Student: The target is a DUF4440 domain-containing protein from Gammaproteobacteria.

Its sequence: MDILIEQEVALHQPDVRHNKQEVARLVHPSFREVGKSGRSFDFDTIMEMMAEEKTSLGHIHSQDFEIIPLEPSTHLLLYRTAWIDKLGTKAHFTKRSSIWSFNGENWQLKYHQGTPCEEFELVT

The starting nanobody, numbered sequentially along the chain: QVQLQESGGGLVQAGGSLRLSCAVSGITFPPSLLYWYRQAPGKQRELVAIISVDGEIAYADSAKGRFTISRDNTKNTVYLQMDNLKPEDTAVYYCNALINRRSYWGQGTQVTVSS

Structure prediction before any mutation:
């Protein structure tokens, strides 16, 4: 599994999201995100939101990862997600894009955007 | 079937040199990107060097000035020349290739630098 895919999936996990040191290691201070409503979020906002997240009864499923090098040290990561609740019900089908950049020491997330999409078949 | 095989690891004294090789099979060489990563015990895997299909190169800060990535298209092989080795360079070194937007890993080769 690619390092960027591992790091992207790690940022979906509650134990990572509640760990400010891990988020700061994985996310660049200039990070920007655009939500489905068109609202923009920055590093400080996502740090506060992640620290205050309530425990969920489901999880994010991710698949169909593609890595597109924009430059040797900057990659576009494309993939698809769905939310799976405790009963196995699928919702919130989303196409996602992330930009990861190598800073000389670590790969850090610089941009993320999710766009709602039609249901797709989950691959196990 | 895409396969990556690292070789050239071993034990070396501080200040010494090693040359790692990564032989790639099952594809049209070179792939879009080739990477060297390393992982010390109990630590996360970290990038060392990158080479693109166009020959563009990038290095981690810890490798600059000491390590050189290169490739030989006639042998389908990428290299990592490591000079002025330090004990902190001790790790398993992995070759990683990006092919058709997917990532492939080798098994790794151990490098141990004694003081």
């Amino acid at each position: 599994m690619d390092i960027l895919i591992e790091q992207e999936v790690a940022l979906h996990q509650p134990d990572v999201r509640h760990n400010k040191q891990e988020v700061a290691r994985l996310v660049h201070p200039s990070f920007r995100e655009v939500g489905k409503s068109g609202r923009s979020f920055d590093f400080d906002t996502i740090m506060e939101m992640m620290a205050e997240e309530k425990t969920s009864l489901g999880h994010i499923h991710s698949q169909d990862f593609e890595i597109i090098p924009l430059e040797p040290s900057t990659h576009l990561l494309l993939y698809r997600t769905a939310w799976i609740d405790k009963l196995g019900t699928k919702a919130h089908f989303t196409k996602r894009s992330s930009i990861w950049s190598f800073n000389g020491e670590n790969w850090q997330l610089k941009y993320h955007q999710g766009t709602p999409c039609e249901e797709f078949e989950l691959v196990t | 079937q895409v396969q990556l095989q690292e070789s050239g690891g071993g034990l070396v004294q501080a200040g010494g040199s090693l040359r790692l090789s990564c032989a790639v099979s099952g594809i049209t060489f070179p792939p879009s990107l080739l990477y060297w990563y390393r992982q010390a015990p109990g630590k996360q895997r970290e990038l060392v060097a990158i080479i693109s299909v166009d020959g563009e190169i990038a290095y981690a800060d810890s490798a600059k000035g000491r390590f050189t990535i290169s490739r030989d298209n006639t042998k389908n092989t990428v290299y990592l020349q490591m000079d002025n080795l330090k004990p902190e360079d001790t790790a398993v070194y992995y070759c990683n290739a990006l092919i058709n937007r997917r990532s492939y890993w080798g098994q790794g080769t151990q490098v141990t630098v004694s003081s």

Tutor: Every structure here is computed, and every statement about binding is inferred from those structures rather than measured.

Student: What does p.Ile50Val do? This CDR2 isoleucine rests against the target's Pro72 and Trp107.

Tutor: It is predicted to be tolerated, with no clear gain, so the starting design remains the parent, the one each mutant is built on and compared with. Valine keeps Pro72 but no longer reaches Trp107, suggesting that this contact is dispensable.

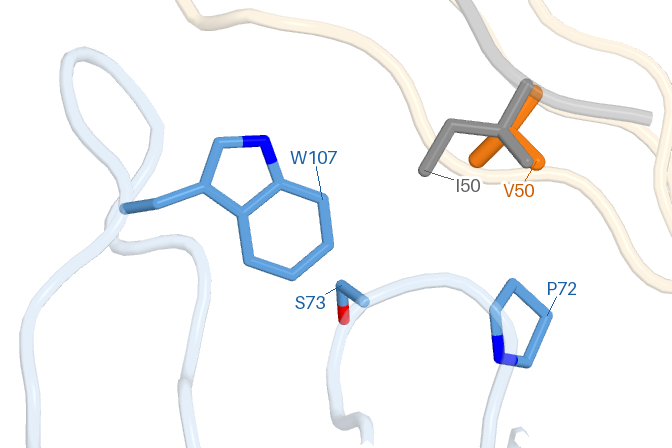
The p.Ile50Val site with target Pro72, Ser73 and Trp107; in close-ups the old side chain is gray, the new one orange and the target blue. In every panel, a dashed line is a polar contact in that particular model; only those that persist from model to model count as bonds in the text.

Student: And p.Tyr35Ala/p.Ile50Trp? Alongside position 50, it changes a CDR1 tyrosine that hydrogen-bonds to the target's His75.

Tutor: This mutant scores far below the parent in the prediction, with no reliable binding pose. Alanine cannot make the hydrogen bond, and tryptophan may be too bulky, but either could be responsible.

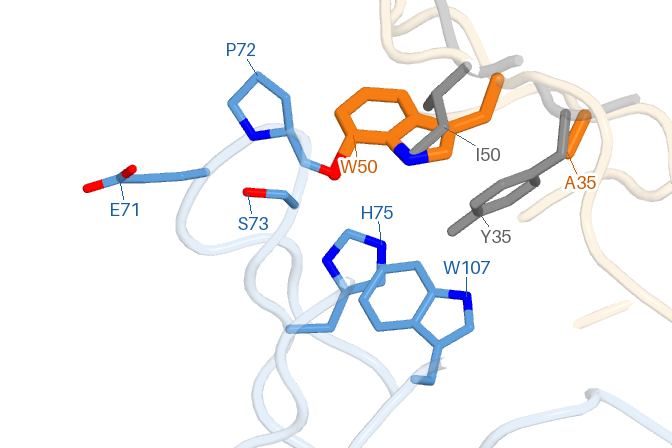
The p.Tyr35Ala/p.Ile50Trp mutations with target Pro72, His75 and Trp107.

Student: What about p.Ile50Phe alone, at that same Pro72 and Trp107 contact?

Tutor: It is predicted to impair binding severely. Phenylalanine lies against the target's Pro72 and Ser73 instead. Binder Tyr35 and Trp105 gain packing on His75 and Asp2 respectively, but Trp105 loses Ile3, and binder Arg101 loses its packing on Glu66. The ring probably nudges the whole nanobody out of its fit.

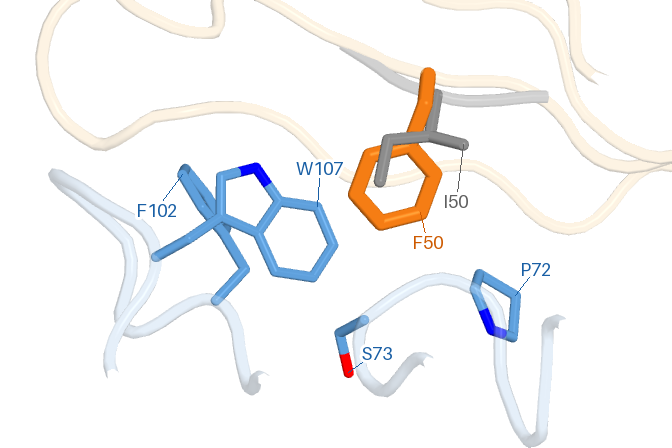
The p.Ile50Phe site with target Pro72, Ser73, Phe102 and Trp107.

Student: In CDR3, Leu98 sits on the target's Ile67 and Pro69. How does p.Leu98His fare?

Tutor: It is expected to be a much weaker binder, and its placement on the target becomes uncertain. A polar, rigid ring is probably a poor replacement for leucine on this hydrophobic patch.

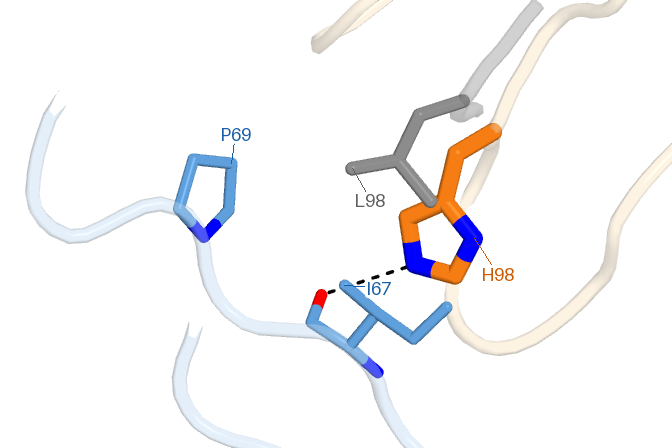
The p.Leu98His site with target Ile67 and Pro69.

Student: Asn96, also in CDR3, only grazes the target's Asp2. What happens with p.Asn96Lys?

Tutor: It is predicted to improve binding, and this mutant becomes the parent. Lysine forms a salt bridge with Asp2. Its length and positive charge apparently turn a marginal contact into a useful one.

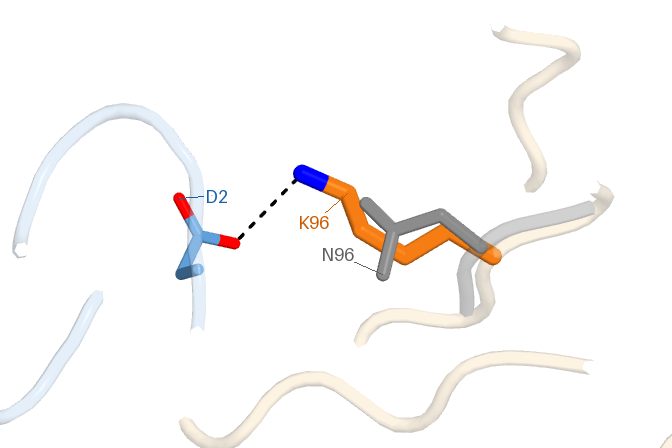
The p.Asn96Lys site with target Asp2.

Student: Next is p.Tyr35Thr/p.Ser103Asn. Tyr35 bonds to the target's His75, while Ser103 in CDR3 nestles against Asp2 and hydrogen-bonds to it.

Tutor: The pair is predicted to be highly damaging, and no dependable pose emerges. Both replacements can form hydrogen bonds, but threonine is much shorter than tyrosine and asparagine is larger than serine. Geometry may be the trouble at either site.

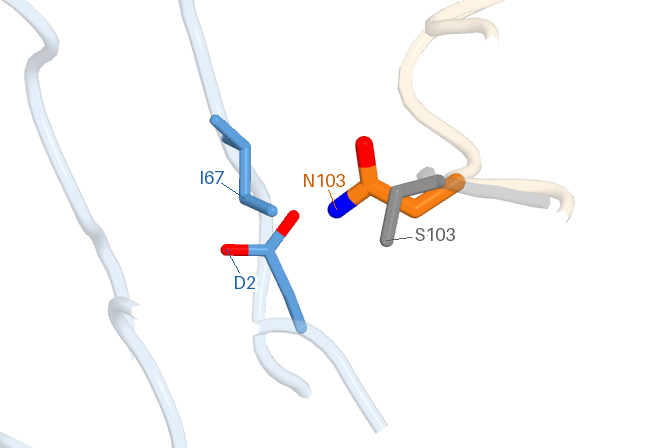
The p.Ser103Asn site, overlaid on the parent's pose, with target Asp2 and Ile67.

Student: How about p.Ile50Lys, replacing the isoleucine on the target's Pro72 and Trp107?

Tutor: It comes out far behind in the prediction, without a convincing pose. Burying a charge against those nonpolar rings is likely costly. Taken with valine and phenylalanine, this suggests that position 50 needs a compact aliphatic residue.

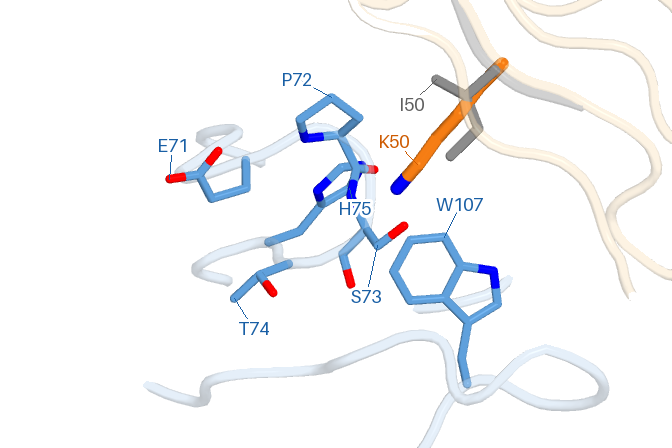
The p.Ile50Lys site, overlaid on the parent's pose, with target Glu71, Pro72 and Trp107.

Student: Consider p.Ala58Leu/p.Arg101Trp. Ala58 in CDR2 just brushes the target's Pro72 and Ser73. Arg101 in CDR3 salt-bridges to Glu66, lies along Glu66 and Ile68, and makes a backbone-to-backbone hydrogen bond with Ile67.

Tutor: The mutant is expected to be a far weaker binder, and it finds no trustworthy position on the target. Tryptophan cannot supply the salt bridge, and leucine might crowd its site. Their effects cannot be separated here.

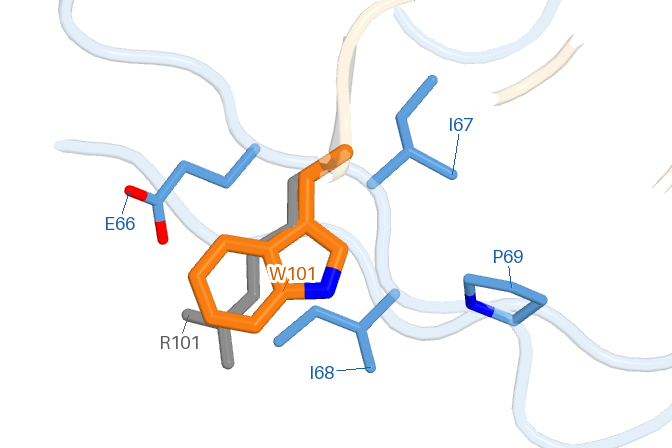
The p.Arg101Trp site with target Glu66, Ile67, Ile68 and Pro69.

Student: What does p.Ser32Asp bring? That CDR1 serine is only in slight contact with the target's Pro69.

Tutor: It is predicted to be advantageous, so Asp32 joins Lys96 in the parent. The aspartate has no consistent contact with the target, leaving the gain unexplained by the interface.

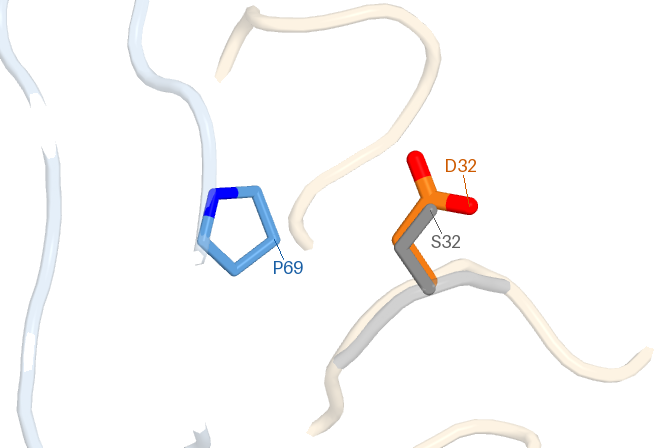
The p.Ser32Asp site with target Pro69.

Student: Then p.Ser52Phe/p.Lys96Ser? Ser52 in CDR2 skims the target's Pro72, and Lys96 pairs with Asp2.

Tutor: It scores below the parent in the prediction. Phenylalanine settles on the target's Pro69 and Pro72, but Ser96 has no lasting contact. Binder Arg45 gains a salt bridge to Glu6 and a hydrogen bond to the Met1 backbone, while Trp105 loses Ile3. Losing the Asp2 salt bridge is a plausible cause, though the phenylalanine may contribute.

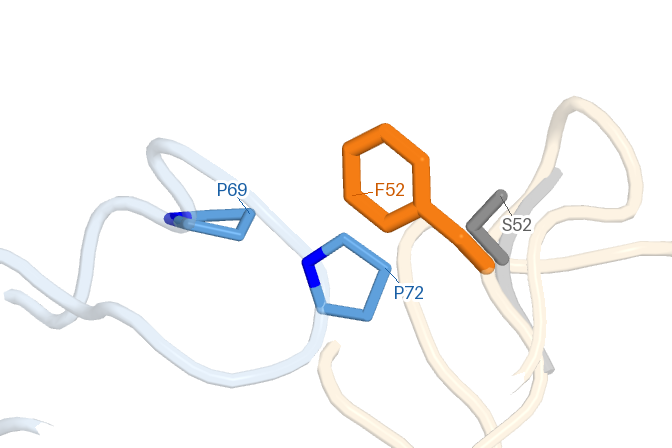
The p.Ser52Phe site with target Pro69 and Pro72.

Student: What about p.Phe29Ser/p.Leu98Phe? Phe29 in CDR1 has no regular contact with the target, whereas Leu98 covers its Ile67 and Pro69.

Tutor: This is predicted to impair binding greatly. Ser29 also stays clear of the target, and Phe98 keeps leucine's partners. However, binder Arg101 loses its backbone bond to Ile67 and its packing on Ile68, and Ser103 loses its packing on Asp2. The larger ring may displace CDR3, although this pair does not isolate it.

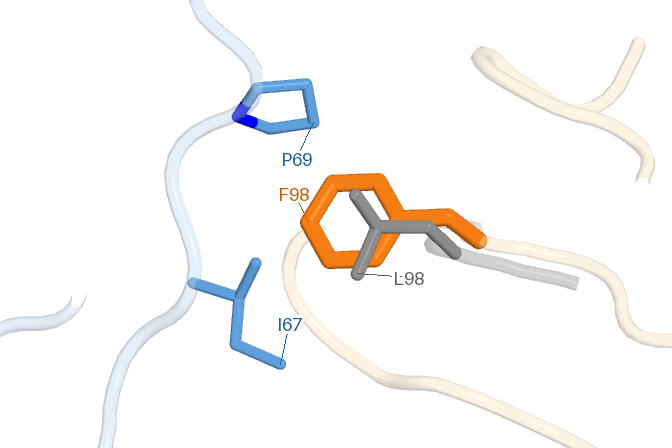
The p.Leu98Phe site with target Ile67 and Pro69.

Student: And p.Arg101Phe on its own, changing the arginine that engages the target's Glu66, Ile67 and Ile68?

Tutor: It comes out far behind in the prediction, and the pose is no longer credible. Here the loss belongs to position 101 alone. An aromatic ring offers hydrophobic surface, but the site seems to need arginine's flexible reach and its charge opposite Glu66.

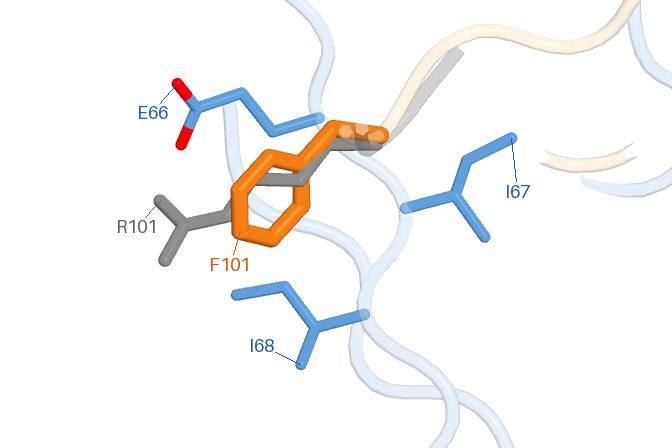
The p.Arg101Phe site, overlaid on the parent's pose, with target Glu66, Ile67 and Ile68.

Student: How does p.Ser52Arg do, where serine lightly touches the target's Pro72?

Tutor: It is expected to be a weaker binder. Arginine lies against Pro72 but gains no salt bridge, despite the target's nearby Glu71. The contacts give no clear cause, though both large residues tried here add packing without a predicted benefit.

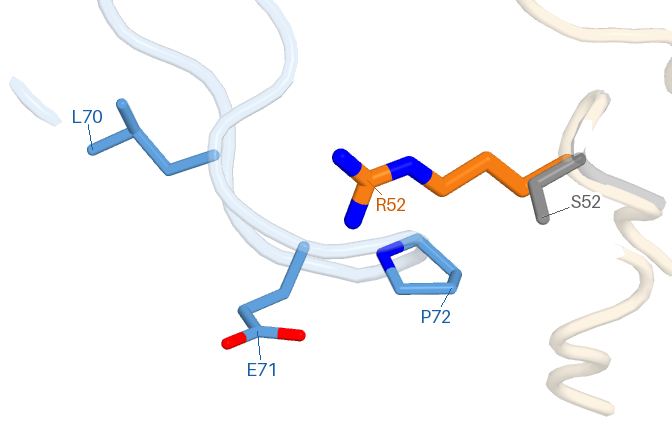
The p.Ser52Arg site with target Leu70, Glu71 and Pro72.

Student: Lys96 makes the salt bridge to the target's Asp2. What does p.Lys96Arg do?

Tutor: It is predicted to be very damaging, even though arginine keeps that salt bridge. The contacts do not account for this. Perhaps the broad guanidinium group fits less well than lysine's small tip, so charge alone is not enough.

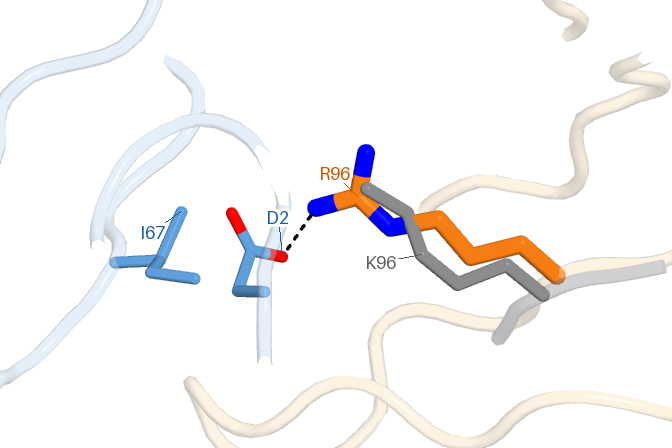
The p.Lys96Arg site with target Asp2 and Ile67.

Student: Next, p.Glu56Ile/p.Ser103Arg. Glu56 in CDR2 leans on the target's Pro72, and Ser103 hydrogen-bonds to Asp2.

Tutor: The prediction has it scoring far below the parent, with no well-defined pose. Isoleucine beside proline and arginine beside aspartate both sound compatible. Arginine may be too large for serine's place, or repel the binder's own Lys96, but the change at 56 could also be at fault.

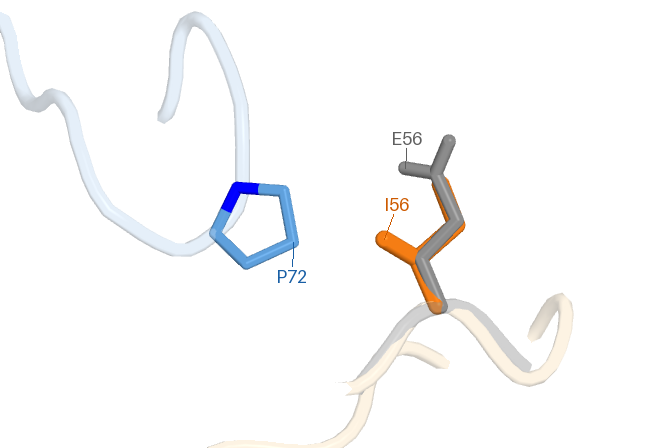
The p.Glu56Ile site, overlaid on the parent's pose, with target Pro72.

Student: And p.Arg101Tyr/p.Ser103Asn, replacing the CDR3 residues that hold the target's Glu66 to Ile68 stretch and its Asp2?

Tutor: It is predicted to impair binding heavily, leaving the docking unresolved. Every mutant with an aromatic residue at 101 behaves this way, consistent with a need for the Glu66 salt bridge. Asn103 never appears alone, so its share is unknown.

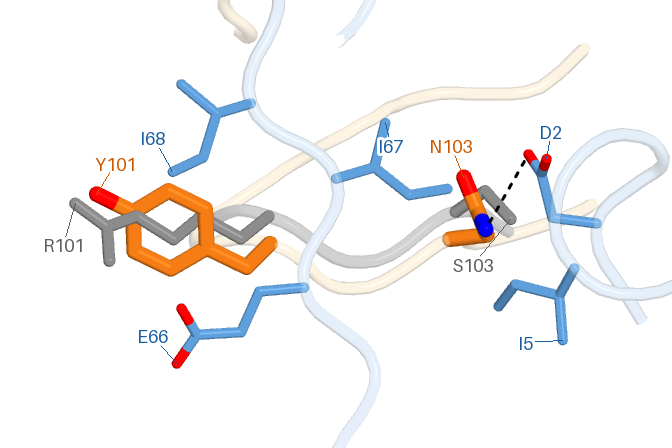
The p.Arg101Tyr/p.Ser103Asn mutations with target Asp2, Glu66, Ile67 and Ile68.

Student: Leu33 in CDR1 rests on the target's Pro69. What comes of p.Leu33Ser?

Tutor: It is predicted to be tolerated, about level with the parent, which keeps its leucine. Serine hardly reaches Pro69, so this packing appears to matter little, perhaps because binder Leu98 also covers that proline.

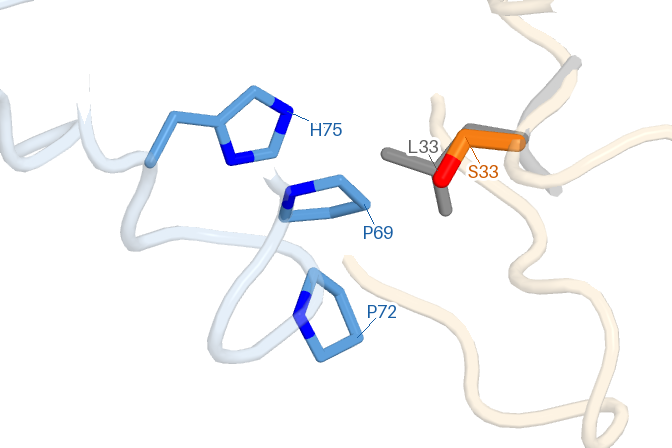
The p.Leu33Ser site with target Pro69, Pro72 and His75.

Student: What about p.Phe29Ser/p.Ala58Val? Phe29 makes no steady contact, and Ala58 is at the fringe of the target's Pro72 and Ser73.

Tutor: This mutant comes out ahead in the prediction, and both mutations are kept. Ser29 remains out of contact, while valine now sits snugly against Pro72 and Ser73. Filling a small gap is a plausible explanation, though neither mutation is tested alone. Ser29's presence here also makes Phe98 the likelier culprit in its earlier pairing.

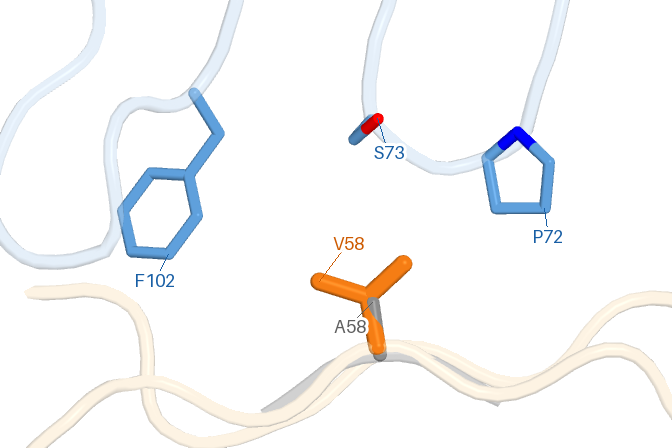
The p.Ala58Val site with target Pro72, Ser73 and Phe102.

Student: Which design is best overall?

Tutor: That last one, carrying p.Phe29Ser/p.Ser32Asp/p.Ala58Val/p.Asn96Lys. It is expected to be a much stronger binder than the starting nanobody, and its interface is predicted with confidence.

Its sequence: QVQLQESGGGLVQAGGSLRLSCAVSGITSPPDLLYWYRQAPGKQRELVAIISVDGEIVYADSAKGRFTISRDNTKNTVYLQMDNLKPEDTAVYYCKALINRRSYWGQGTQVTVSS

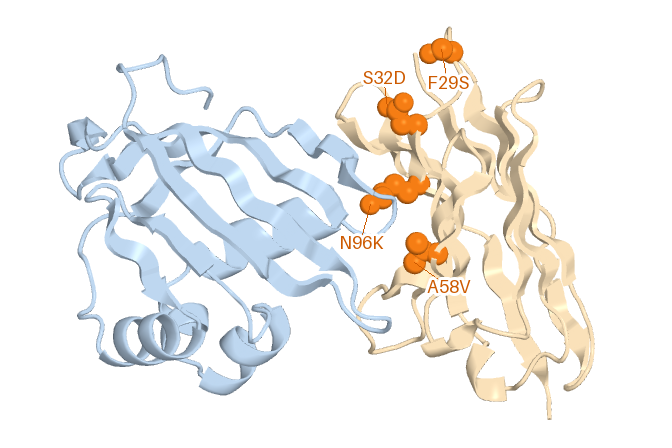
The whole final complex, with the target pale blue, the binder pale orange and side chains that differ from the start as orange spheres.

Student: So what does this target want from a binder?

Tutor: The predictions favor a closely fitted CDR3. Binder Arg101 meets the target's strand at Glu66 to Ile68, Leu98 covers Ile67 and Pro69, and Lys96 and Ser103 engage Asp2. Around the target's Pro72 they favor modest aliphatic side chains: isoleucine or valine at 50, and probably valine at 58. Asp32 is favored for reasons the contacts do not reveal, and position 33 accepts leucine or serine.

The framework carries much of the remaining interface, though none of it is varied. Binder Tyr37, Arg45 and Trp105 surround the target's Ile3, Leu47 and Ala60 meet Phe102, and Tyr37 and Leu47 engage Trp107. Gln44 hydrogen-bonds to Arg25, and Asp61 to Gly104 through the backbone. Keeping Tyr35 for His75, like keeping Ser103, looks prudent, although both are changed only in pairs.

The predictions argue against aromatic rings at 50, 98 and 101, lysine at 50, bulky residues at 52 and arginine at 96. On this surface, a side chain seems to need a fitting size and shape as much as a matching charge or hydrophobicity.